Mutational analysis of an antibody Fv directed at a YozE SAM-like domain

A surface rich in charged residues is a demanding binding site, because charges that lose contact with water generally need new partners in return. The site on the bacterial YozE SAM-like domain-containing protein posed this problem, with arginines and lysines lying among acidic residues on a largely helical face. The structures and mutational effects described here were all computed, and none came from measurement.

Target sequence: MNFYEWMIGKYYGKDTPRGDLAGDMKHEEEGFPKDGDRQRILDYLDGMFACDECIALFKRCWRDYEKAVPDEGK

Starting Fv: VH: EVQLVESGGGLVQPGGSLRLSCAASGFSLSYYDTHWVRQAPGKGLEWVAYISSEGDTTSYADSVKGRFTISADTSKNTAYLQMNSLRAEDTAVYYCARENDLSFPEPSIEYWGQGTLVTVSS VL: DIQMTQSPSSLSASVGDRVTITCRASQSVSSDVAWYQQKPGKAPKLLIYSASKLQSGVPSRFSGSRSGTDFTLTISSLQPEDFATYYCQQDYSTPFTFGQGTKVEIK

The two are predicted to dock like this:
């Protein structure tokens, strides 16, 4: 399970800051890196001029993803 | 005004249990990740645990894993640390803490409570 | 786990001195390092986040820098209220480990 799939499954449709990030990711589904690591996604968000709040939410979600989805399950 | 108030500390025997509470005001726990950080008397800071704003992800330091459980009740705007199988080395002041506002890219800890003392002694 | 090795463990300084405290991460943590000040009987106070960014309300005599895995907190001109213990912390990945602390004492 990649980070995109994990975020959509967990948070899409929720009325929360993480839900808002998942909604933005769903809107940009075709462009969002699905085979990327943390830095590739950060570079993508920087290239999209993502706001500081989006970056902050991504970093928090990524650390949770790493704990919830072991490397062999990615 | 952002405030965090810890309670529930006290004296407990080794092998005992204790539950710490962290009452939050001035913000919603559903918006921010919450941490517990402890400091043994005369010692440095040790990160203990955190819970995600959604309450669905938790992480623990190896020294407490399997013995401590972090939780949150967003309807009461209160986080908890359930401490079981307590040991002498768990003696510390326990701080509840909140991360920076989301306008900051890094999840650095900005807001701290005043701490509650837990003493584990025979 | 990422270890944060902080040095020195203590130092003595006079008001007006330039003070530097260093912290080395055992692996890359990007710029995800924070610095805290703690006075006796008080909760820590965030000074620096993201290695070099000054937290709101913190005096400009405090600064932070990064060189690879080496991080430095500098106090350009030590004031009486700066005698405290200072901690670095990596907030890159869990567990979010702290350095051992540096006690800054009056000479």
């Amino acid at each position: 399970m990649n980070f995109y799939e994990w975020m959509i499954g967990k948070y899409y449709g929720k009325d929360t800051p993480r839900g808002d990030l998942a909604g933005d990711m769903k809107h940009e589904e075709e462009g969002f890196p699905k085979d990327g690591d943390r830095q590739r996604i950060l570079d993508y968000l920087d290239g999209m001029f993502a706001c500081d709040e989006c970056i902050a939410l991504f970093k928090r979600c990524w650390r949770d993803y790493e704990k919830a989805v072991p490397d062999e399950g990615k | 005004e952002v405030q965090l108030v810890e309670s529930g500390g006290g004296l407990v025997q080794p092998g005992g249990s204790l539950r710490l509470s962290c009452a939050a005001s001035g913000f919603s726990l559903s918006y921010y990740d919450t941490h517990w950080v402890r400091q043994a008397p005369g010692k440095g800071l040790e990160w203990v645990a955190y819970i995600s704003s959604e309450g669905d992800t938790t992480s623990y330091a190896d020294s407490v894993k399997g013995r401590f459980t972090i939780s949150a009740d967003t309807s009461k705007n209160t986080a908890y640390l359930q401490m079981n199988s307590l040991r002498a080395e768990d003696t510390a002041v326990y701080y509840c803490a909140r991360e920076n506002d989301l306008s900051f890219p890094e999840p650095s800890i900005e807001y701290w409570g005043q701490g509650t003392l837990v003493t584990v002694s025979s | 786990d990422i270890q944060m090795t902080q040095s020195p463990s203590s130092l003595s300084a006079s008001v007006g001195d330039r003070v530097t405290i260093t912290c080395r991460a055992s692996q890359s943590v990007s710029s995800d390092v924070a610095w805290y000040q703690q006075k006796p009987g008080k909760a820590p106070k965030l000074l620096i986040y993201s290695a070099s960014k000054l937290q709101s309300g913190v005096p400009s005599r405090f600064s932070g820098s990064r060189s690879g895995t080496d991080f430095t907190l500098t106090i350009s001109s030590l004031q009486p209220e700066d005698f405290a213990t200072y901690y670095c912390q990596q907030d890159y990945s869990t567990p979010f480990t702290f350095g051992q602390g540096t006690k800054v004492e009056i000479k």

Antibody residues are labelled heavy or light and numbered sequentially along each chain; residues without a chain label belong to the target. Each round was compared with the parent sequence, the best design up to that point. In the starting model, heavy Asp33 and heavy Glu99 paired with target arginines, heavy CDR2 lay against Tyr11 and Thr16, and heavy CDR3 covered the helix bearing Arg60.

1. Heavy Pro105Thr with light Asp32Glu was predicted to be neutral. In heavy CDR3, the proline had rested on Asp52 and Ile55, whereas the threonine made a backbone hydrogen bond to Arg60. In light CDR1, the longer acid kept the salt bridge to Arg38 but lost that to Lys59. Gains and losses apparently balanced, and the parent sequence was retained.

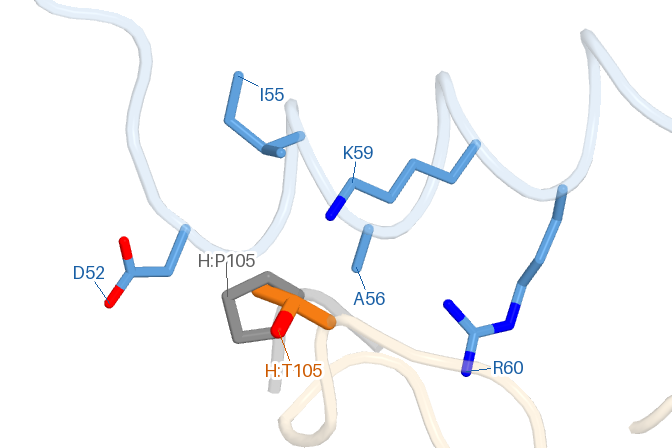
Heavy Pro105Thr, with the old side chain in gray, the new one in orange and target residues, including Asp52, Ile55 and Arg60, in blue. Here and below, any dashes link polar atoms that lie close in one sampled model; the discussion ignores those that don't recur across predictions.

2. Computed binding went down with heavy Pro105Thr and light Asp32Glu/Tyr92Gln. The threonine lay against Ile55 and Lys59, and the glutamate again paired only with Arg38. In light CDR3, the tyrosine had packed against Arg38, which glutamine merely grazed. As this mutation alone distinguished the variant from round 1, the aromatic ring was the likely loss.

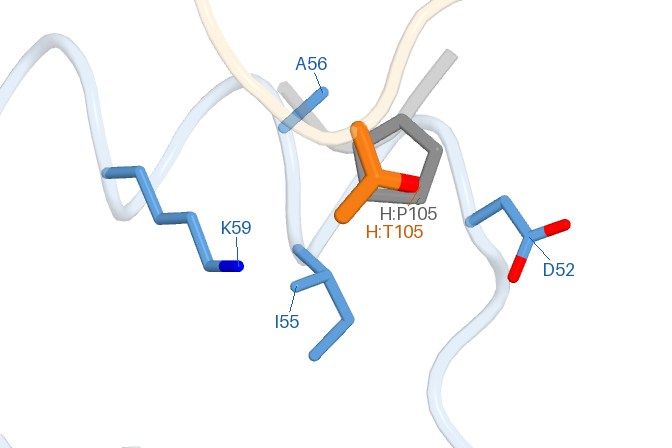
Heavy Pro105Thr beside target Asp52, Ile55, Ala56 and Lys59.

3. For heavy Glu54Ser with light Phe96Tyr, predicted affinity fell. The heavy CDR2 glutamate had packed against Tyr11, Thr16 and Arg18, hydrogen-bonded to Thr16 and paired with Lys14; the short serine hardly reached this patch. The light CDR3 tyrosine replaced packing on Arg63 with a hydrogen bond. Either mutation could have been responsible.

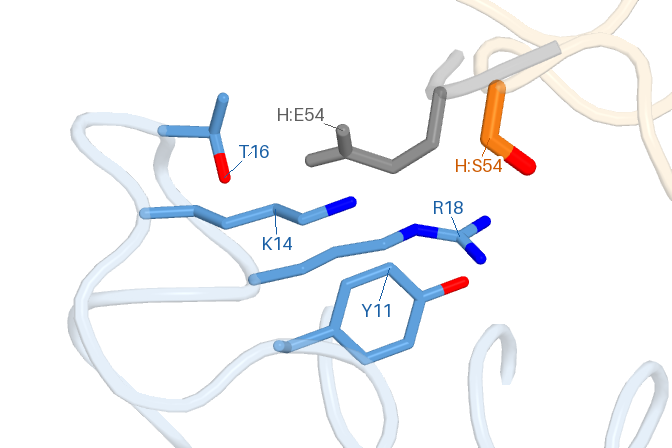
Heavy Glu54Ser with target Tyr11, Lys14, Thr16 and Arg18.

4. Heavy Ser59Arg with light Tyr92His was predicted to be strongly deleterious. No reliable binding geometry emerged, so only the former contacts offered clues. The heavy CDR2 serine had sat near Lys67, where arginine might have been repelled, and the smaller histidine ring might have covered Arg38 less well.

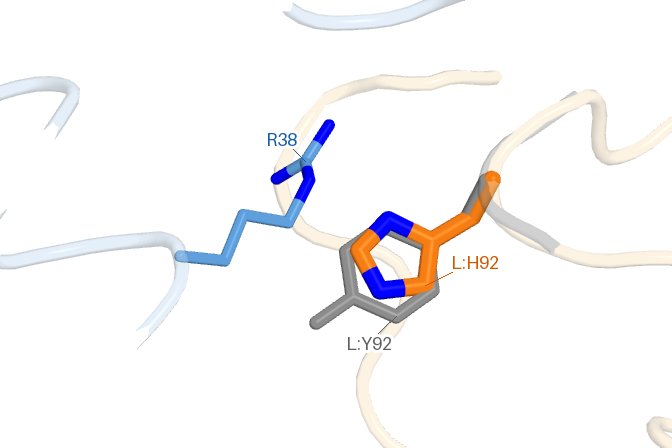
Light Tyr92His and target Arg38, with the variant superimposed on the parent's pose.

5. Heavy Tyr31Asp/Asp33Glu/Glu54Asn lowered computed binding. The Fv could not be placed with confidence. In heavy CDR1, the mutations removed a ring that had rested on Pro17 and lengthened the acid bridging Arg18 and Arg63; in heavy CDR2, they removed the charge facing Lys14. Their separate effects remained unresolved.

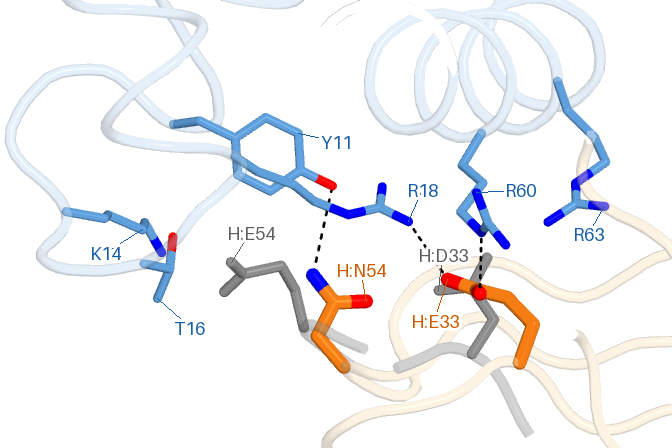
Heavy Asp33Glu/Glu54Asn with target Tyr11, Lys14, Arg18 and Arg63.

6. Predicted affinity fell sharply with heavy His35Met/Pro105Asn. The heavy CDR1 histidine had only brushed Arg63, while the proline had lain against Asp52 and Ile55. The new complex was too uncertain for contacts to explain the decline, although altered support for the loops was one possibility.

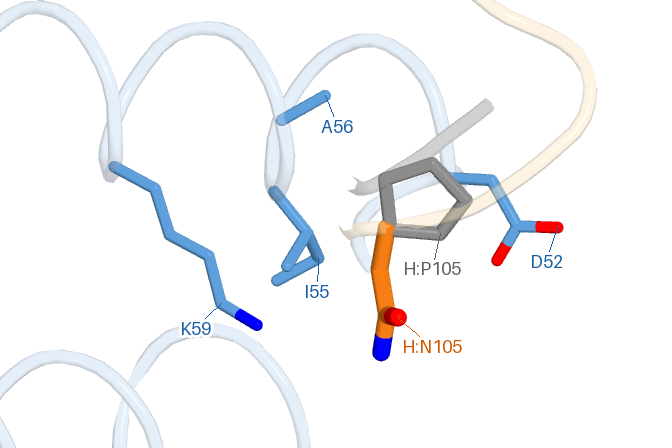
Heavy Pro105Asn near target Asp52, Ile55, Ala56 and Lys59.

7. With heavy Ser53Trp/Leu102Tyr/Pro105Tyr, computed binding went down steeply. Large aromatics replaced a serine hydrogen-bonded to Arg18, a leucine seated among Pro17, Glu53, Leu57 and Arg60, and the proline on Asp52 and Ile55. Crowding was a plausible cause, but there was no dependable pose to confirm it.

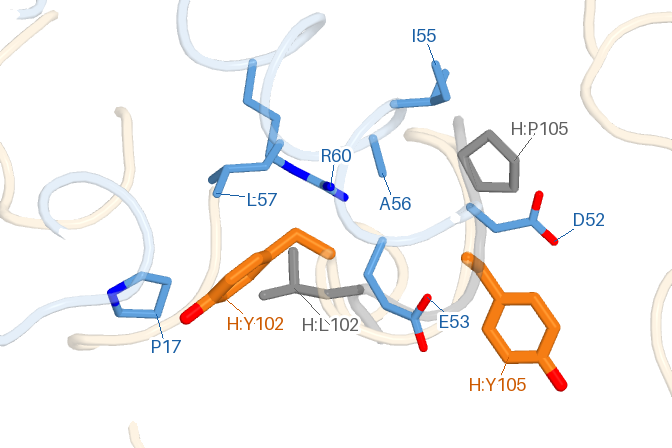
Heavy Leu102Tyr/Pro105Tyr with target Pro17, Asp52, Ile55, Leu57 and Arg60.

8. Heavy Thr57Ser/Asn100Arg/Pro107Ser was predicted to be deleterious. The threonine had contacted Asp64, the asparagine had made a backbone hydrogen bond to Arg60, and the proline had packed against Arg60 and Arg63. The variant's orientation was uncertain. A positive charge near Arg60, or loss of the rigid proline, may have unsettled heavy CDR3.

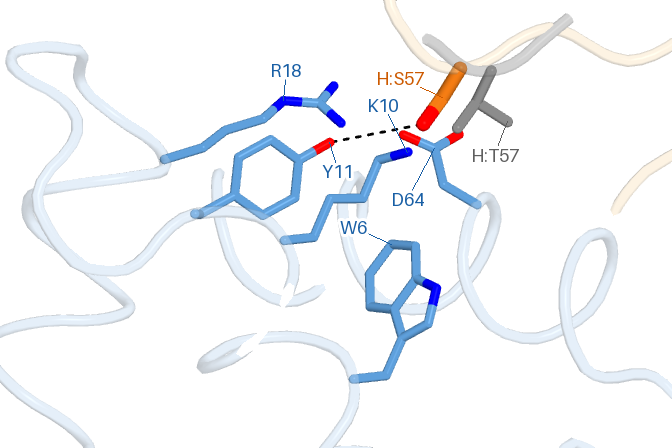
Heavy Thr57Ser with target Trp6, Lys10, Tyr11, Arg18 and Asp64.

9. Predicted affinity rose with heavy Ser52Asn/Glu54Asn/Pro105Thr. Where serine had scarcely reached the target, heavy Asn52 hydrogen-bonded to Tyr11 and Asp64 and packed against Arg18. Heavy Asn54 preserved the glutamate's contacts except the Lys14 salt bridge, and heavy Thr105 stayed on Asp52. Salt bridges to Lys10 and Arg38 were lost elsewhere. The heavy Asn52 amide, able to both donate and accept hydrogen bonds, offered a possible explanation, but it was not tested alone. This variant became the parent sequence.

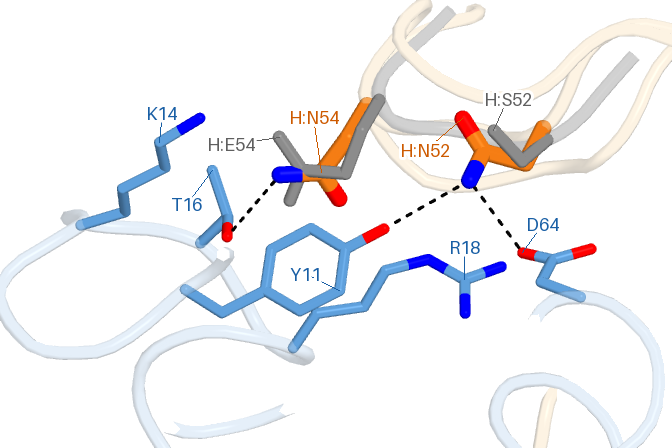
Heavy Ser52Asn/Glu54Asn among target Tyr11, Lys14, Thr16, Arg18 and Asp64.

10. Heavy Asn52Ala/Ser59Lys greatly reduced computed binding. No trustworthy complex was obtained. Alanine could not supply the hydrogen bonds to Tyr11 and Asp64, and lysine put a positive charge where serine had touched Lys67, echoing round 4. Both may have contributed.

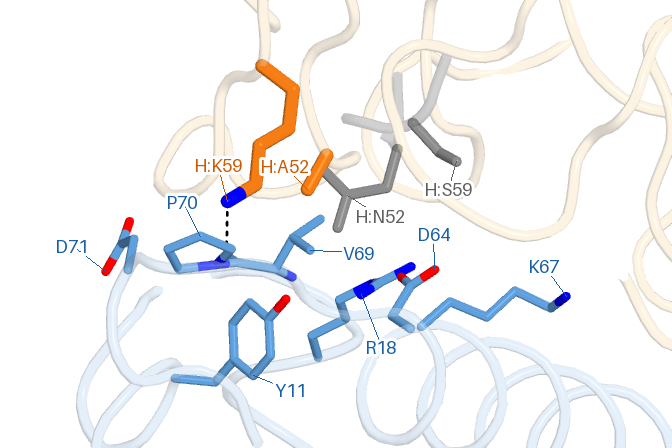
Heavy Asn52Ala/Ser59Lys with target Tyr11, Arg18, Asp64 and Lys67.

11. A large fall in predicted affinity followed heavy Asp33Glu/Asp101Val/Phe104Glu. Heavy Glu33 added Arg60 to its salt-bridge partners but approached the like charge of Asp64. Heavy Val101 met Ala56, while heavy Glu104 lacked the earlier backbone hydrogen bond to Arg60. The Fv shifted, bringing heavy Asp56 near Asp64 and breaking the bond from heavy Asn52 to Tyr11. Repulsion and displacement may have outweighed the added ion pair.

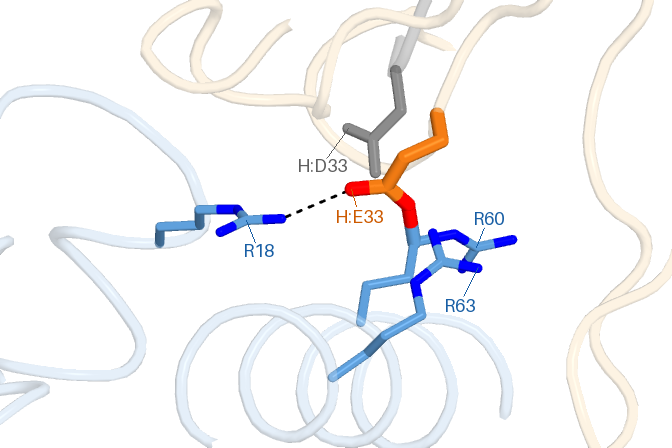
Heavy Asp33Glu with target Arg18, Arg60 and Arg63.

12. Heavy Asn54Asp/Thr57Asp/Thr105Glu was predicted to be highly deleterious. Heavy Asp54 recovered the Lys14 salt bridge, but heavy Asp57 left Asp64 and heavy Glu105 left Asp52. The pose moved, and the hydrogen bond from heavy Tyr50 to Asp64 disappeared. Both threonines had faced target carboxylates, making charge repulsion a reasonable inference.

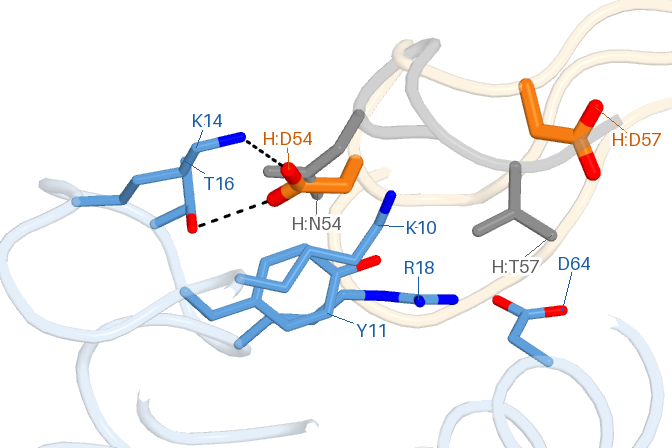
Heavy Asn54Asp/Thr57Asp with target Tyr11, Lys14, Thr16, Arg18 and Asp64.

13. Computed binding went up with heavy Glu106Thr and light Asp32Glu. In heavy CDR3, a salt bridge to Lys59 became a hydrogen bond. Light Asp32 had lacked a stable contact in this parent, whereas light Glu32 paired with Arg38 and Lys59, and light Tyr92 regained its packing on Arg38. The same light mutation had been part of a neutral pair in round 1, so its value may have depended on context, perhaps on removing a rival acid at Lys59. Both mutations were carried forward.

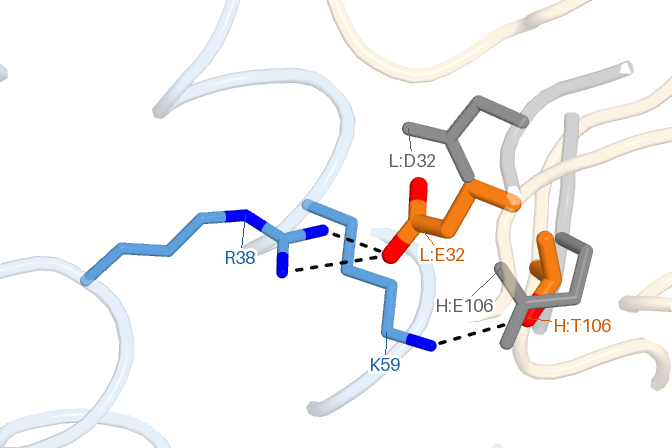
Heavy Glu106Thr and light Asp32Glu with target Arg38 and Lys59.

14. With heavy Leu102Gly/Ser103Thr, predicted affinity fell steeply. The leucine had packed against Glu53, Ala56, Leu57 and Arg60; glycine offered only a backbone-to-backbone hydrogen bond with Glu53. Heavy residue 103 remained at the fringe of Asp52. Lost nonpolar burial and a more flexible loop were the likeliest causes.

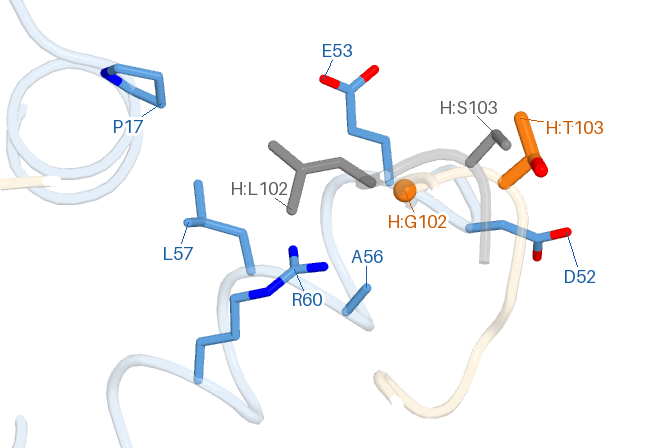
Heavy Leu102Gly/Ser103Thr with target Asp52, Glu53, Ala56, Leu57 and Arg60.

15. Heavy Thr57Ser/Phe104Val with light Asp91Glu was predicted to be beneficial. Heavy Ser57 still lay against Asp64, heavy Val104 was as peripheral as the phenylalanine, and the light CDR3 acid lost its faint contact with Arg63. Elsewhere, hydrogen bonds formed from heavy Ser53 to Arg18 and from heavy Asp56 to Lys10, while others to Arg63 and Lys59 were lost. These contacts did not clearly explain the gain. All three mutations entered the parent sequence.

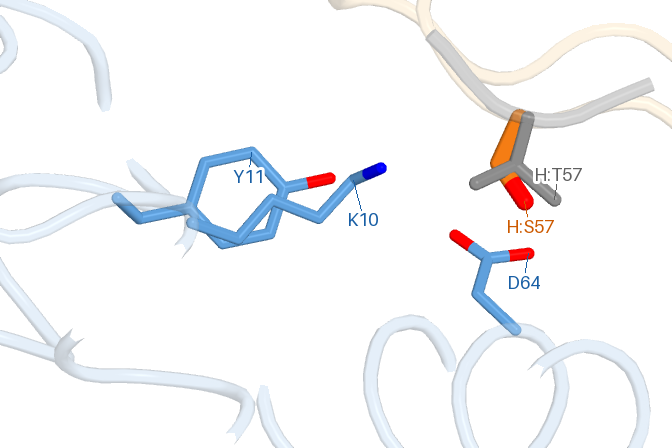
Heavy Thr57Ser beside target Lys10, Tyr11 and Asp64.

16. Heavy Asp33Glu/His35Trp/Pro107Gln sent computed binding sharply down. Heavy Glu33 held Arg63 but released Arg18, and the tryptophan found no lasting contact. The glutamine hydrogen-bonded to Arg63 but kept only the Arg60 part of the proline's packing. Heavy CDR2 also lost hydrogen bonds to Tyr11, Thr16 and Arg18, suggesting that the larger side chains disturbed the neighbouring loop.

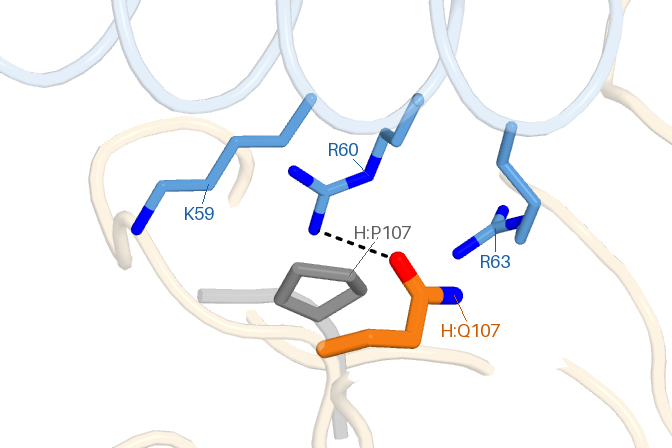
Heavy Pro107Gln with target Lys59, Arg60 and Arg63.

17. Predicted affinity fell greatly with heavy Asp33Ile/Asn54His and light Ser93Lys. Isoleucine touched Arg60 but could not replace the salt bridges to Arg18 and Arg63, and heavy Glu99 lost its pairing with Arg60. Histidine kept the asparagine's contacts, while lysine forfeited the light CDR3 hydrogen bond to Glu66. The lost polar interactions probably mattered most.

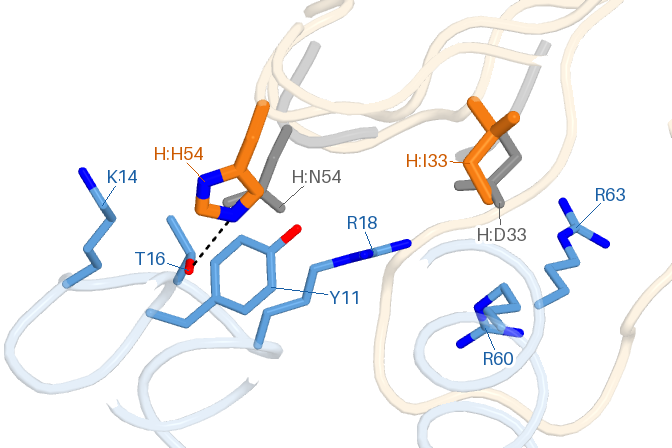
Heavy Asp33Ile/Asn54His with target Tyr11, Thr16, Arg18, Arg60 and Arg63.

18. Heavy Asn54Ser/Ser57Asp/Pro107Asp was predicted to be severely deleterious. Without a credible pose, the causes could only be inferred. Serine shortened the side chain on Tyr11 and Thr16, one aspartate replaced the residue facing Asp64, and the other removed the ring lying against Lys59, Arg60 and Arg63.

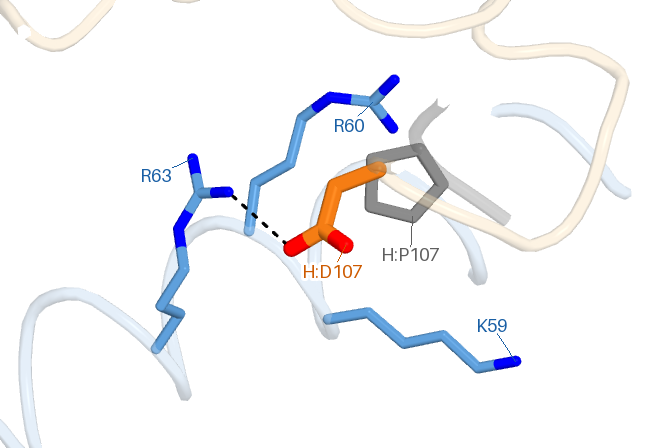
Heavy Pro107Asp with target Lys59, Arg60 and Arg63.

The best design was that of round 15, carrying heavy Ser52Asn/Glu54Asn/Thr57Ser/Phe104Val/Pro105Thr/Glu106Thr and light Asp32Glu/Asp91Glu. Its predicted binding was far better than that of the starting Fv, and its interface was modelled with confidence.

Final Fv: VH: EVQLVESGGGLVQPGGSLRLSCAASGFSLSYYDTHWVRQAPGKGLEWVAYINSNGDSTSYADSVKGRFTISADTSKNTAYLQMNSLRAEDTAVYYCARENDLSVTTPSIEYWGQGTLVTVSS VL: DIQMTQSPSSLSASVGDRVTITCRASQSVSSEVAWYQQKPGKAPKLLIYSASKLQSGVPSRFSGSRSGTDFTLTISSLQPEDFATYYCQQEYSTPFTFGQGTKVEIK

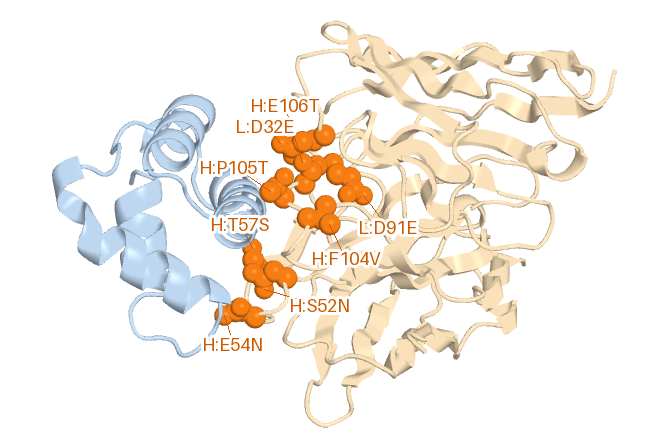
The final complex, with the target in pale blue, the Fv in pale orange and side chains that differ from the start as orange spheres.

Although mutations were always tested in groups, the predictions favored a recognisable pattern. Acids met the basic residues, with heavy Asp33 and heavy Glu99 at the Arg18, Arg60 and Arg63 cluster and light Glu32 at Arg38 and Lys59. Heavy Leu102 and heavy Pro107 supplied nonpolar packing on the helix, while light Tyr92 and light Phe96 laid aromatic rings against arginines. Around Tyr11, Thr16, Arg18 and Asp64, the preferred design used small, neutral polar residues at heavy positions 52, 53, 54 and 57.

The predictions disfavored combinations that replaced heavy Asp33, even with glutamate, or gave up heavy Leu102, heavy Pro107 or light Tyr92. The same held for those placing a positive charge at heavy position 59, near Lys67, or an acid at heavy position 57 or 105, opposite Asp64 or Asp52. Overall, they favored carboxylates of suitable reach at the target's basic residues and uncharged side chains beside its acids.